# Designing a minibinder against elongation factor P

A tyrosine on one of the target's strands stands out at this site, with side chains from two binder helices gathered around it. The target is elongation factor P from the Terrabacteria group, and the binder is a helical protein of 70 residues. All structures and outcomes here come from computation, and no affinity has been measured.

Target sequence: MNININDIKNGMTVIIDGNLCLILDFQHVKPGKGPAFVRIKLKNLKTGSIVEETFNTNIKVERAHVDKLPMQFLYTTGDTYHFMNTETYEQMELNYKLLEEEIKFLKENLEIEISLFEGEVIGINLPEKVTYEITETEPALRGNTSGNALKDATIETGYVIKVPMFINQGDQVIVSTKDGKYNSRA

Starting binder: SELEEAEKIVEKARKELEKAAKNYPKKERKKFVKKMMKYIRKLIRKYQKNPKALELVIQLLEYAISILRQ

Predicted complex (target, then binder):
């Protein structure tokens, strides 16, 4: 579907010069001389490259239809991660190469969003905050720590994060999946 | 052996799934199958290092999922 350049919004997915792109930011410019234009910051979803391009305000851009699938992680075999669509129960296999950063946070039953364009996986979105059990950490020390000191703790996926000193093994914690940082107790 | 253990467990669980697929109303069947899937995933973790046992348990999971798709 072609849309006017004036109707773009951050977060839209568009096709520009045959490339599937995510609109990160845009700015309408009216110079004192010359025609108005739009400066758009684009992320190429196949390459990850971020570029800024300018466009005439009278053009149309093709909006891409991206399917967003609710998926649940099931199990792994070798380098293959197996997921199930939570609405249709159809299964999908992804190679670990598509999940290198996400595997740190994949626990059983975690629901994720997989984005498809024309049958190809173009995005994998974890929930921003997820609760994990702490499986290993030093015992909490009473009465002798600063309130801001951090220690290593292993979450149930095997990934190591930093947590406050008052956290004990067996505690449930909320972790930001974007950066792996402790957010709060659950 | 570990494989024989897995075979017995899988056979028993499959029979329970077959009973649920045949006899349970759809809502109760779905609830039972999802509960069984949690158990089957624990078995997958248990048998991760035994390829033959793992294959049996994965086939059981796929059967359970097939019931959800009915």
């Amino acid at each position: 579907m072609n849309i006017n350049i004036n109707d773009i919004k951050n977060g839209m997915t568009v096709i520009i010069d045959g490339n599937l792109c995510l609109i990160l930011d845009f700015q309408h410019v009216k110079p004192g001389k010359g025609p108005a234009f739009v400066r758009i910051k684009l992320k190429n979803l196949k390459t990850g490259s971020i570029v800024e391009e300018t466009f005439n305000t009278n053009i149309k851009v093709e909006r891409a239809h991206v399917d967003k699938l609710p998926m649940q992680f099931l199990y792994t075999t070798g380098d293959t991660y197996h997921f199930m669509n939570t609405e249709t129960y159809e299964q999908m296999e992804l190679n670990y190469k598509l999940l290198e950063e996400e595997i740190k946070f994949l626990k059983e039953n975690l629901e994720i969003e997989i984005s498809l364009f024309e049958g190809e996986v173009i995005g994998i979105n974890l929930p921003e905050k997820v609760t994990y059990e702490i499986t290993e950490t030093e015992p909490a020390l009473r009465g002798n720590t600063s309130g801001n000191a951090l220690k290593d703790a292993t979450i149930e996926t095997g990934y190591v994060i930093k947590v406050p000193m008052f956290i004990n093994q067996g505690d449930q914690v909320i972790v930001s999946t974007k950066d792996g940082k402790y957010n709060s107790r659950a | 052996s570990e494989l024989e253990e897995a075979e017995k467990i899988v056979e028993k669980a499959r029979k329970e799934l077959e009973k649920a697929a045949k006899n349970y109303p759809k809502k109760e069947r779905k609830k039972f199958v999802k509960k069984m899937m949690k158990y089957i995933r624990k078995l997958i973790r248990k048998y991760q290092k035994n390829p033959k046992a793992l294959e049996l348990v994965i086939q059981l999971l796929e059967y359970a999922i097939s019931i959800l798709r009915q």

That tyrosine is the target's Y75, covered by binder residues I44, I58 and L61. Nearby, the binder's M37, I65, L68 and R69 lie over the target's M84 and Y89, while its R41 and R45 reach the target's N109 and E108. Each round makes substitutions in the template, the best design so far, and is judged against it.

## M37Y

What does tyrosine do at position 37 of helix 2? It is predicted to impair binding severely. The original methionine rests against the target's M84, whereas the variant has no reliable placement. A rigid, polar ring may fit poorly where a flexible chain sat.

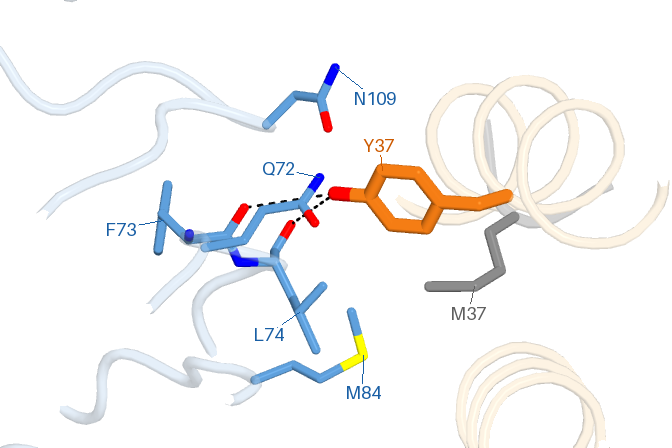
M37Y near target L74, M84 and N109, with the old side chain gray, the new one orange and target residues blue. Each close-up shows one of several predicted models, with close polar atoms joined by dashes; the text counts only contacts that most of the models share.

## I44A and E62L

How do I44A in helix 2 and E62L in helix 3 fare together? Predicted affinity decreases sharply, and the pose becomes uncertain. In the template, I44 lies against the target's Y75, while E62 only grazes its Y75 and Q91. Alanine may leave the ring uncovered, but either substitution could be responsible.

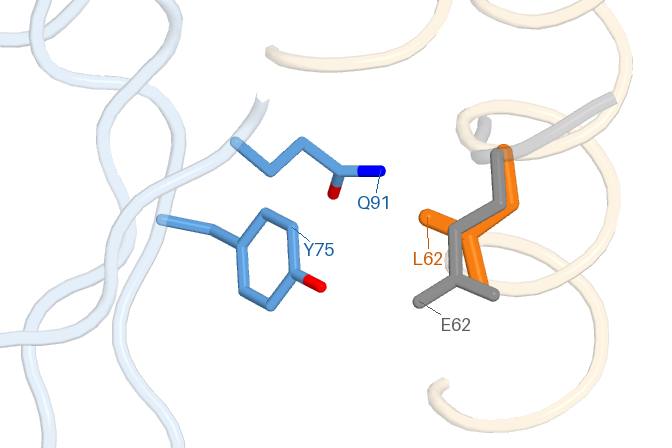
E62L beside target Y75 and Q91.

## E18K and K35R

What follows from E18K in helix 1 and K35R in helix 2? The pair scores far below the template. Neither original residue holds a steady target contact, yet the variant cannot be placed with confidence. The contacts do not explain this.

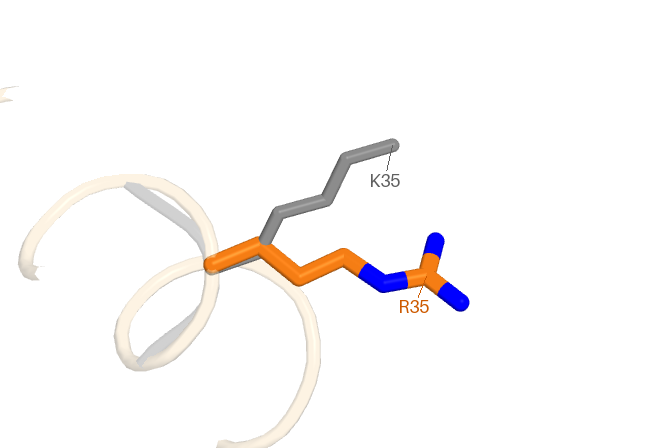
K35R with the variant laid onto the earlier pose, and no target residue close enough to draw.

## R41E and R45K

What happens when helix 2 takes both R41E and R45K? The variant is predicted to bind much worse and has no dependable pose. In the template, R41 touches the target's L74 and hydrogen-bonds to its N109, while R45 forms a salt bridge with its E108. A glutamate near E108 could be repelled, though the two effects cannot be separated.

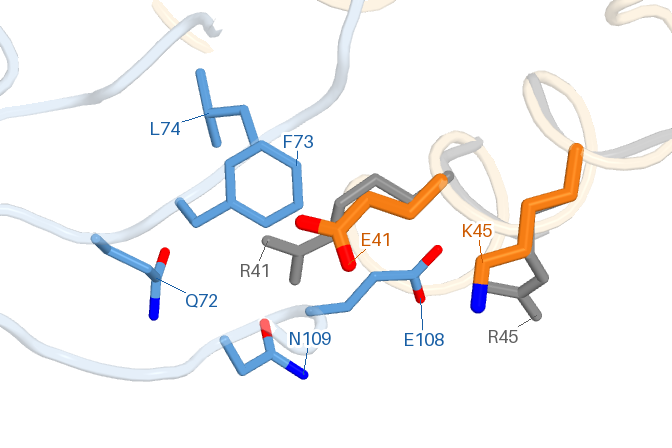
R41E and R45K laid onto the earlier pose, near target L74, E108 and N109.

## K19E and E62D

How does the binder respond to K19E with E62D? Predicted affinity increases. Position 19, in helix 1, has no lasting target contact before or after. D62 hydrogen-bonds to the target's Q91, which the longer glutamate only brushed. That bond is a plausible contributor, although neither substitution is tested alone. Both enter the template.

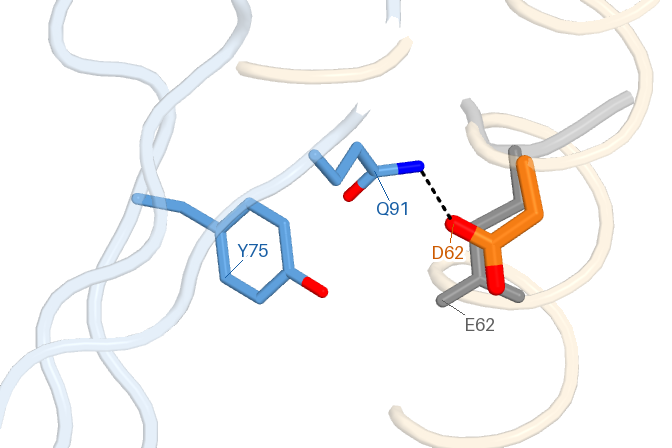
E62D beside target Y75 and Q91.

## R69P

What does proline do at the end of helix 3? R69P leaves predicted binding about the same. R69 lies against the target's Y89 and hydrogen-bonds to its backbone. P69 bonds to Y89 through its own backbone instead, and the binder's I65 loses contact with that ring. The arginine seems dispensable, but without a gain the template keeps it.

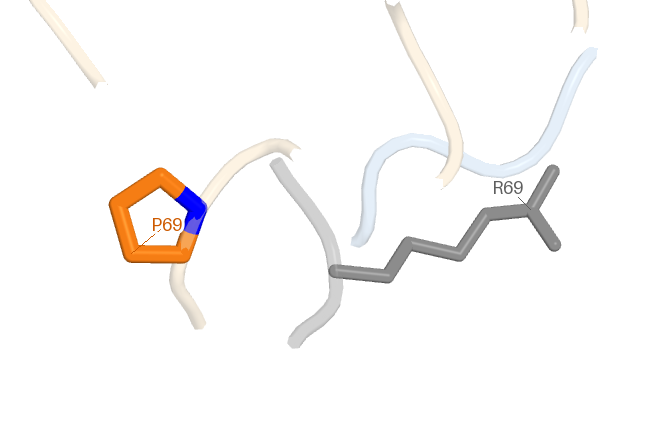
R69P with the old binder laid onto the new pose, and no target residue close enough to draw.

## R41Q

How does glutamine compare with arginine at position 41? R41Q is predicted to improve binding. Q41 keeps the hydrogen bond to the target's N109, adds contact with its E108, and replaces packing against its L74 with a hydrogen bond to that residue's backbone. An amide can both donate and accept hydrogen bonds, which probably suits this strand. Q41 joins the template.

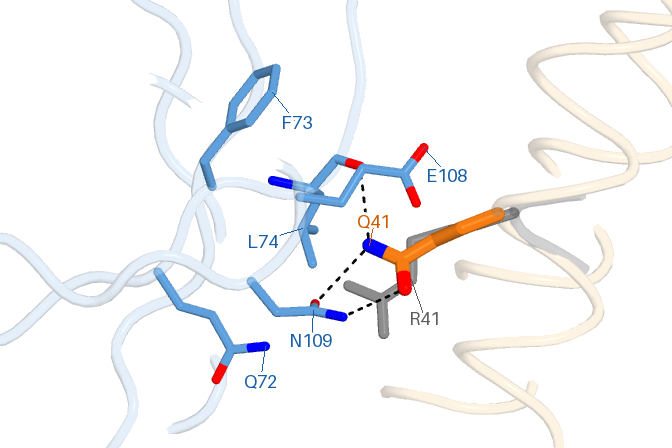
R41Q among target L74, E108 and N109.

## I65Q

What about glutamine at position 65 of helix 3? I65Q underperforms in silico. Isoleucine spans the target's M84, Y89 and Q91. Glutamine still touches M84 and Q91 and gains a hydrogen bond to the latter, but loses Y89. The new bond apparently does not make up for putting a polar group on this largely nonpolar patch.

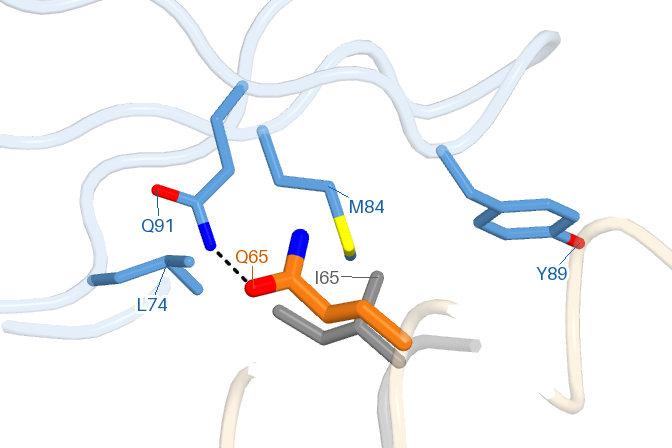
I65Q near target M84, Y89 and Q91.

## K38H

What comes of K38H in helix 2? It scores level with the template. The lysine hardly reaches the target's N109, while histidine hydrogen-bonds to it. Such a bond may merely replace one to water, and K38 stays.

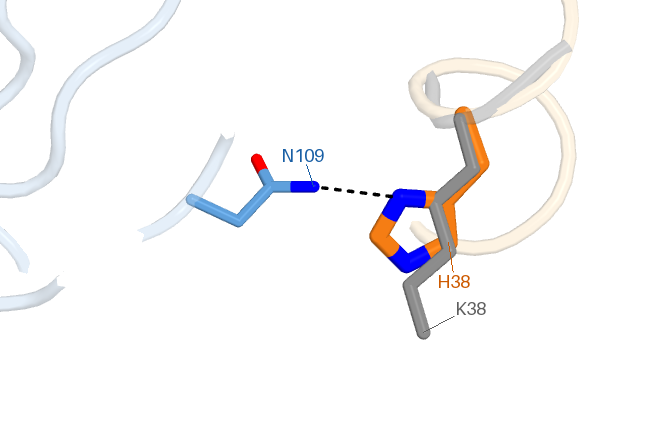
K38H beside target N109.

## Q41K and Q48S

How does Q41K fare alongside Q48S, in the loop after helix 2? Predicted affinity falls steeply. K41 touches the target's L74 and still bonds to its N109, but loses the L74 backbone bond and the E108 contact. The template's Q48 hydrogen-bonds to the backbone of target T76, whereas serine makes no steady contact. The binder's R69 also loses its bond to the backbone of target Y89. These losses may add up.

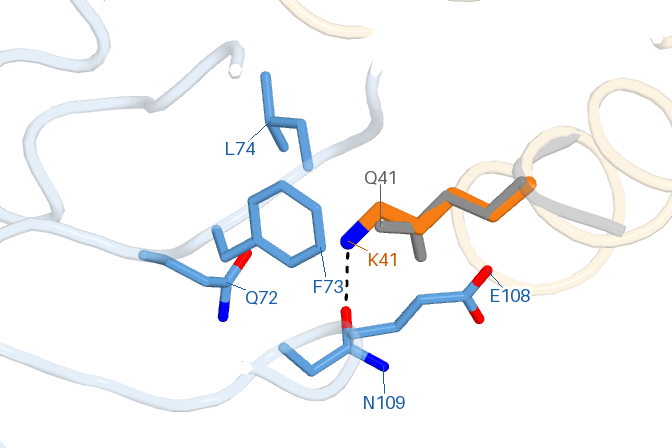
Q41K near target L74, E108 and N109.

## Q41N and R69W

What is the effect of Q41N with R69W? The pair is predicted to impair binding greatly. N41 keeps contact with the target's E108 but loses both hydrogen bonds, perhaps because it is one carbon shorter. W69 still lies on the target's Y89, though its hydrogen bond shifts to the backbone of target T88, and the binder's I65 comes off Y89. Either substitution could contribute.

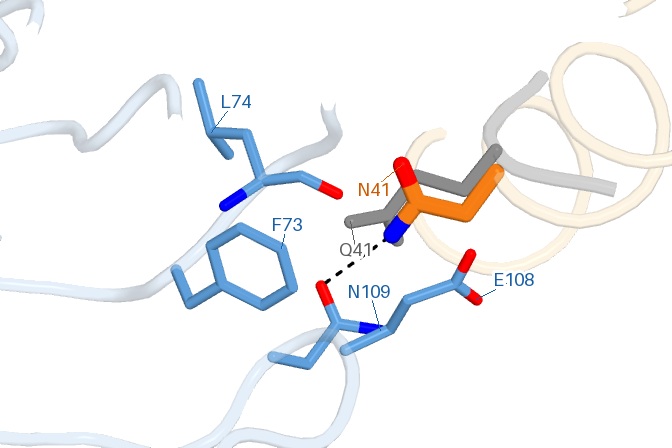
Q41N near target L74, E108 and N109.

## L68W

What does tryptophan do at position 68 of helix 3? L68W is predicted to bind far worse. Leucine touches the target's Y89, and tryptophan reaches its M84 as well, but the binder's R69 loses its bond to the Y89 backbone. The large ring may push the helix end out of position.

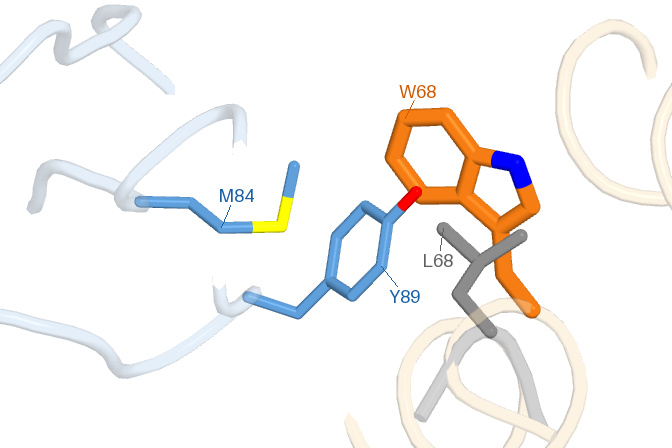
L68W against target M84 and Y89.

## L61F and D62E

How do L61F and D62E behave together in helix 3? Predicted affinity is essentially unchanged. F61 keeps leucine's contact with the target's Y75 and adds its L74, while E62 gives up the hydrogen bond to its Q91. A gain and a loss may cancel, or both may matter little. The template stands.

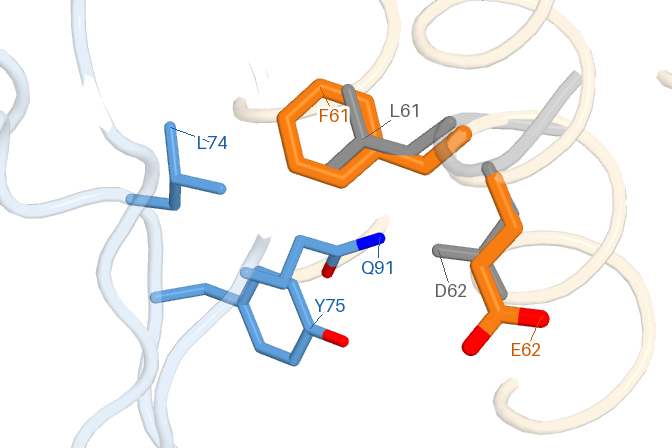
L61F and D62E near target L74, Y75 and Q91.

## Q41N and I44V

What results from combining Q41N with I44V? The variant scores far below the template. N41 keeps the target's E108 and N109 but again misses its L74 backbone, and V44 scarcely reaches its Y75. Binder R45 also loses its packing against target E108, and binder Q48 its bond to target T76. Shortening two side chains may loosen this whole stretch.

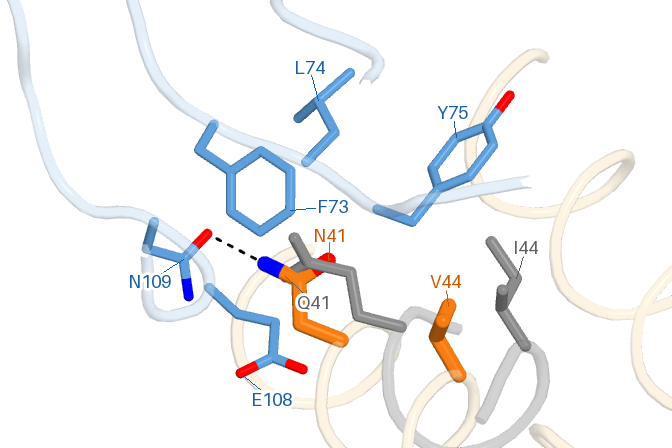
Q41N and I44V near target L74, Y75, E108 and N109.

## I58V and R69K

What do I58V and R69K do to helix 3? The variant is predicted to bind about as well as the template. V58 still touches the target's Y75. K69 stays against the target's Y89 and trades the backbone bond for a salt bridge with its E90, possibly an even exchange. Neither is carried forward.

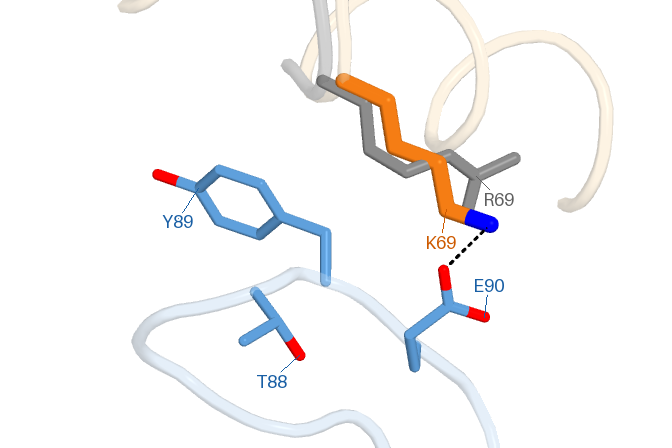
R69K near target T88, Y89 and E90.

## K30A

What happens with K30A in helix 2? Predicted binding hardly moves. Alanine gives up the lysine's hydrogen bond to the target's Y89 and makes no steady contact, so that bond probably contributes little. The template keeps K30.

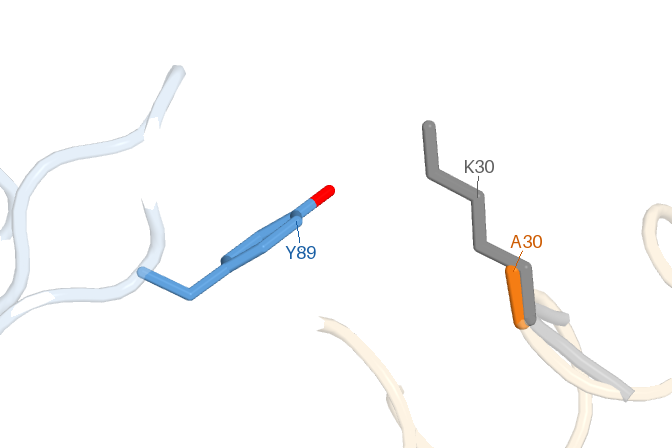
K30A beside target Y89.

## What this target wants from a binder

The best design carries K19E, R41Q and E62D. It is predicted to bind far better than the starting binder, with a confidently modelled interface.

Final binder: SELEEAEKIVEKARKELEEAAKNYPKKERKKFVKKMMKYIQKLIRKYQKNPKALELVIQLLDYAISILRQ

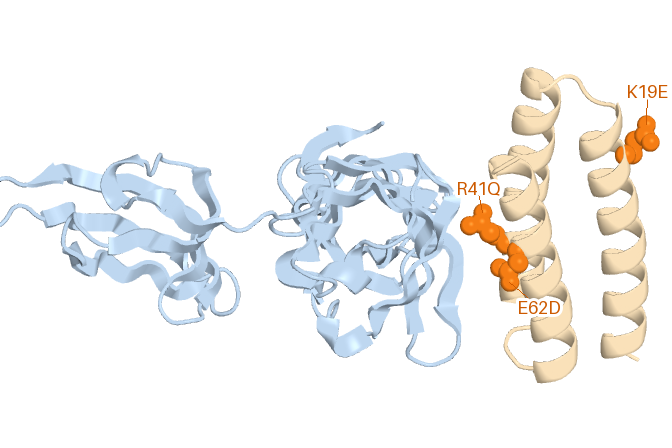
The final complex, with the target pale blue, the binder pale orange and side chains that differ from the start as orange spheres.

The predictions favor a nonpolar core of moderate size: binder I44, I58 and L61 around target Y75, and binder M37, I65 and L68 over target M84 and Y89. Large aromatics at 37 or 68 and glutamine at 65 are disfavored. Both variants that shrink 44 fare badly, though each carries a second substitution.

Around that core, they favor polar side chains with suitable reach. Glutamine at 41, bonding to the target's L74 backbone and N109, is the clearest case, and every variant with glutamate, lysine or asparagine there does poorly, always as part of a pair. The best design also links binder R45 to target E108, binder Q48 to the target's T76 backbone and binder D62 to target Q91, although their individual worth is unresolved.

Binder positions 30, 38, 58 and 69 tolerate some change. Extra contacts alone are a poor guide, and the predictions favor keeping the nonpolar fit and the bonds to the target's backbone at 41 and 48 over adding bulk.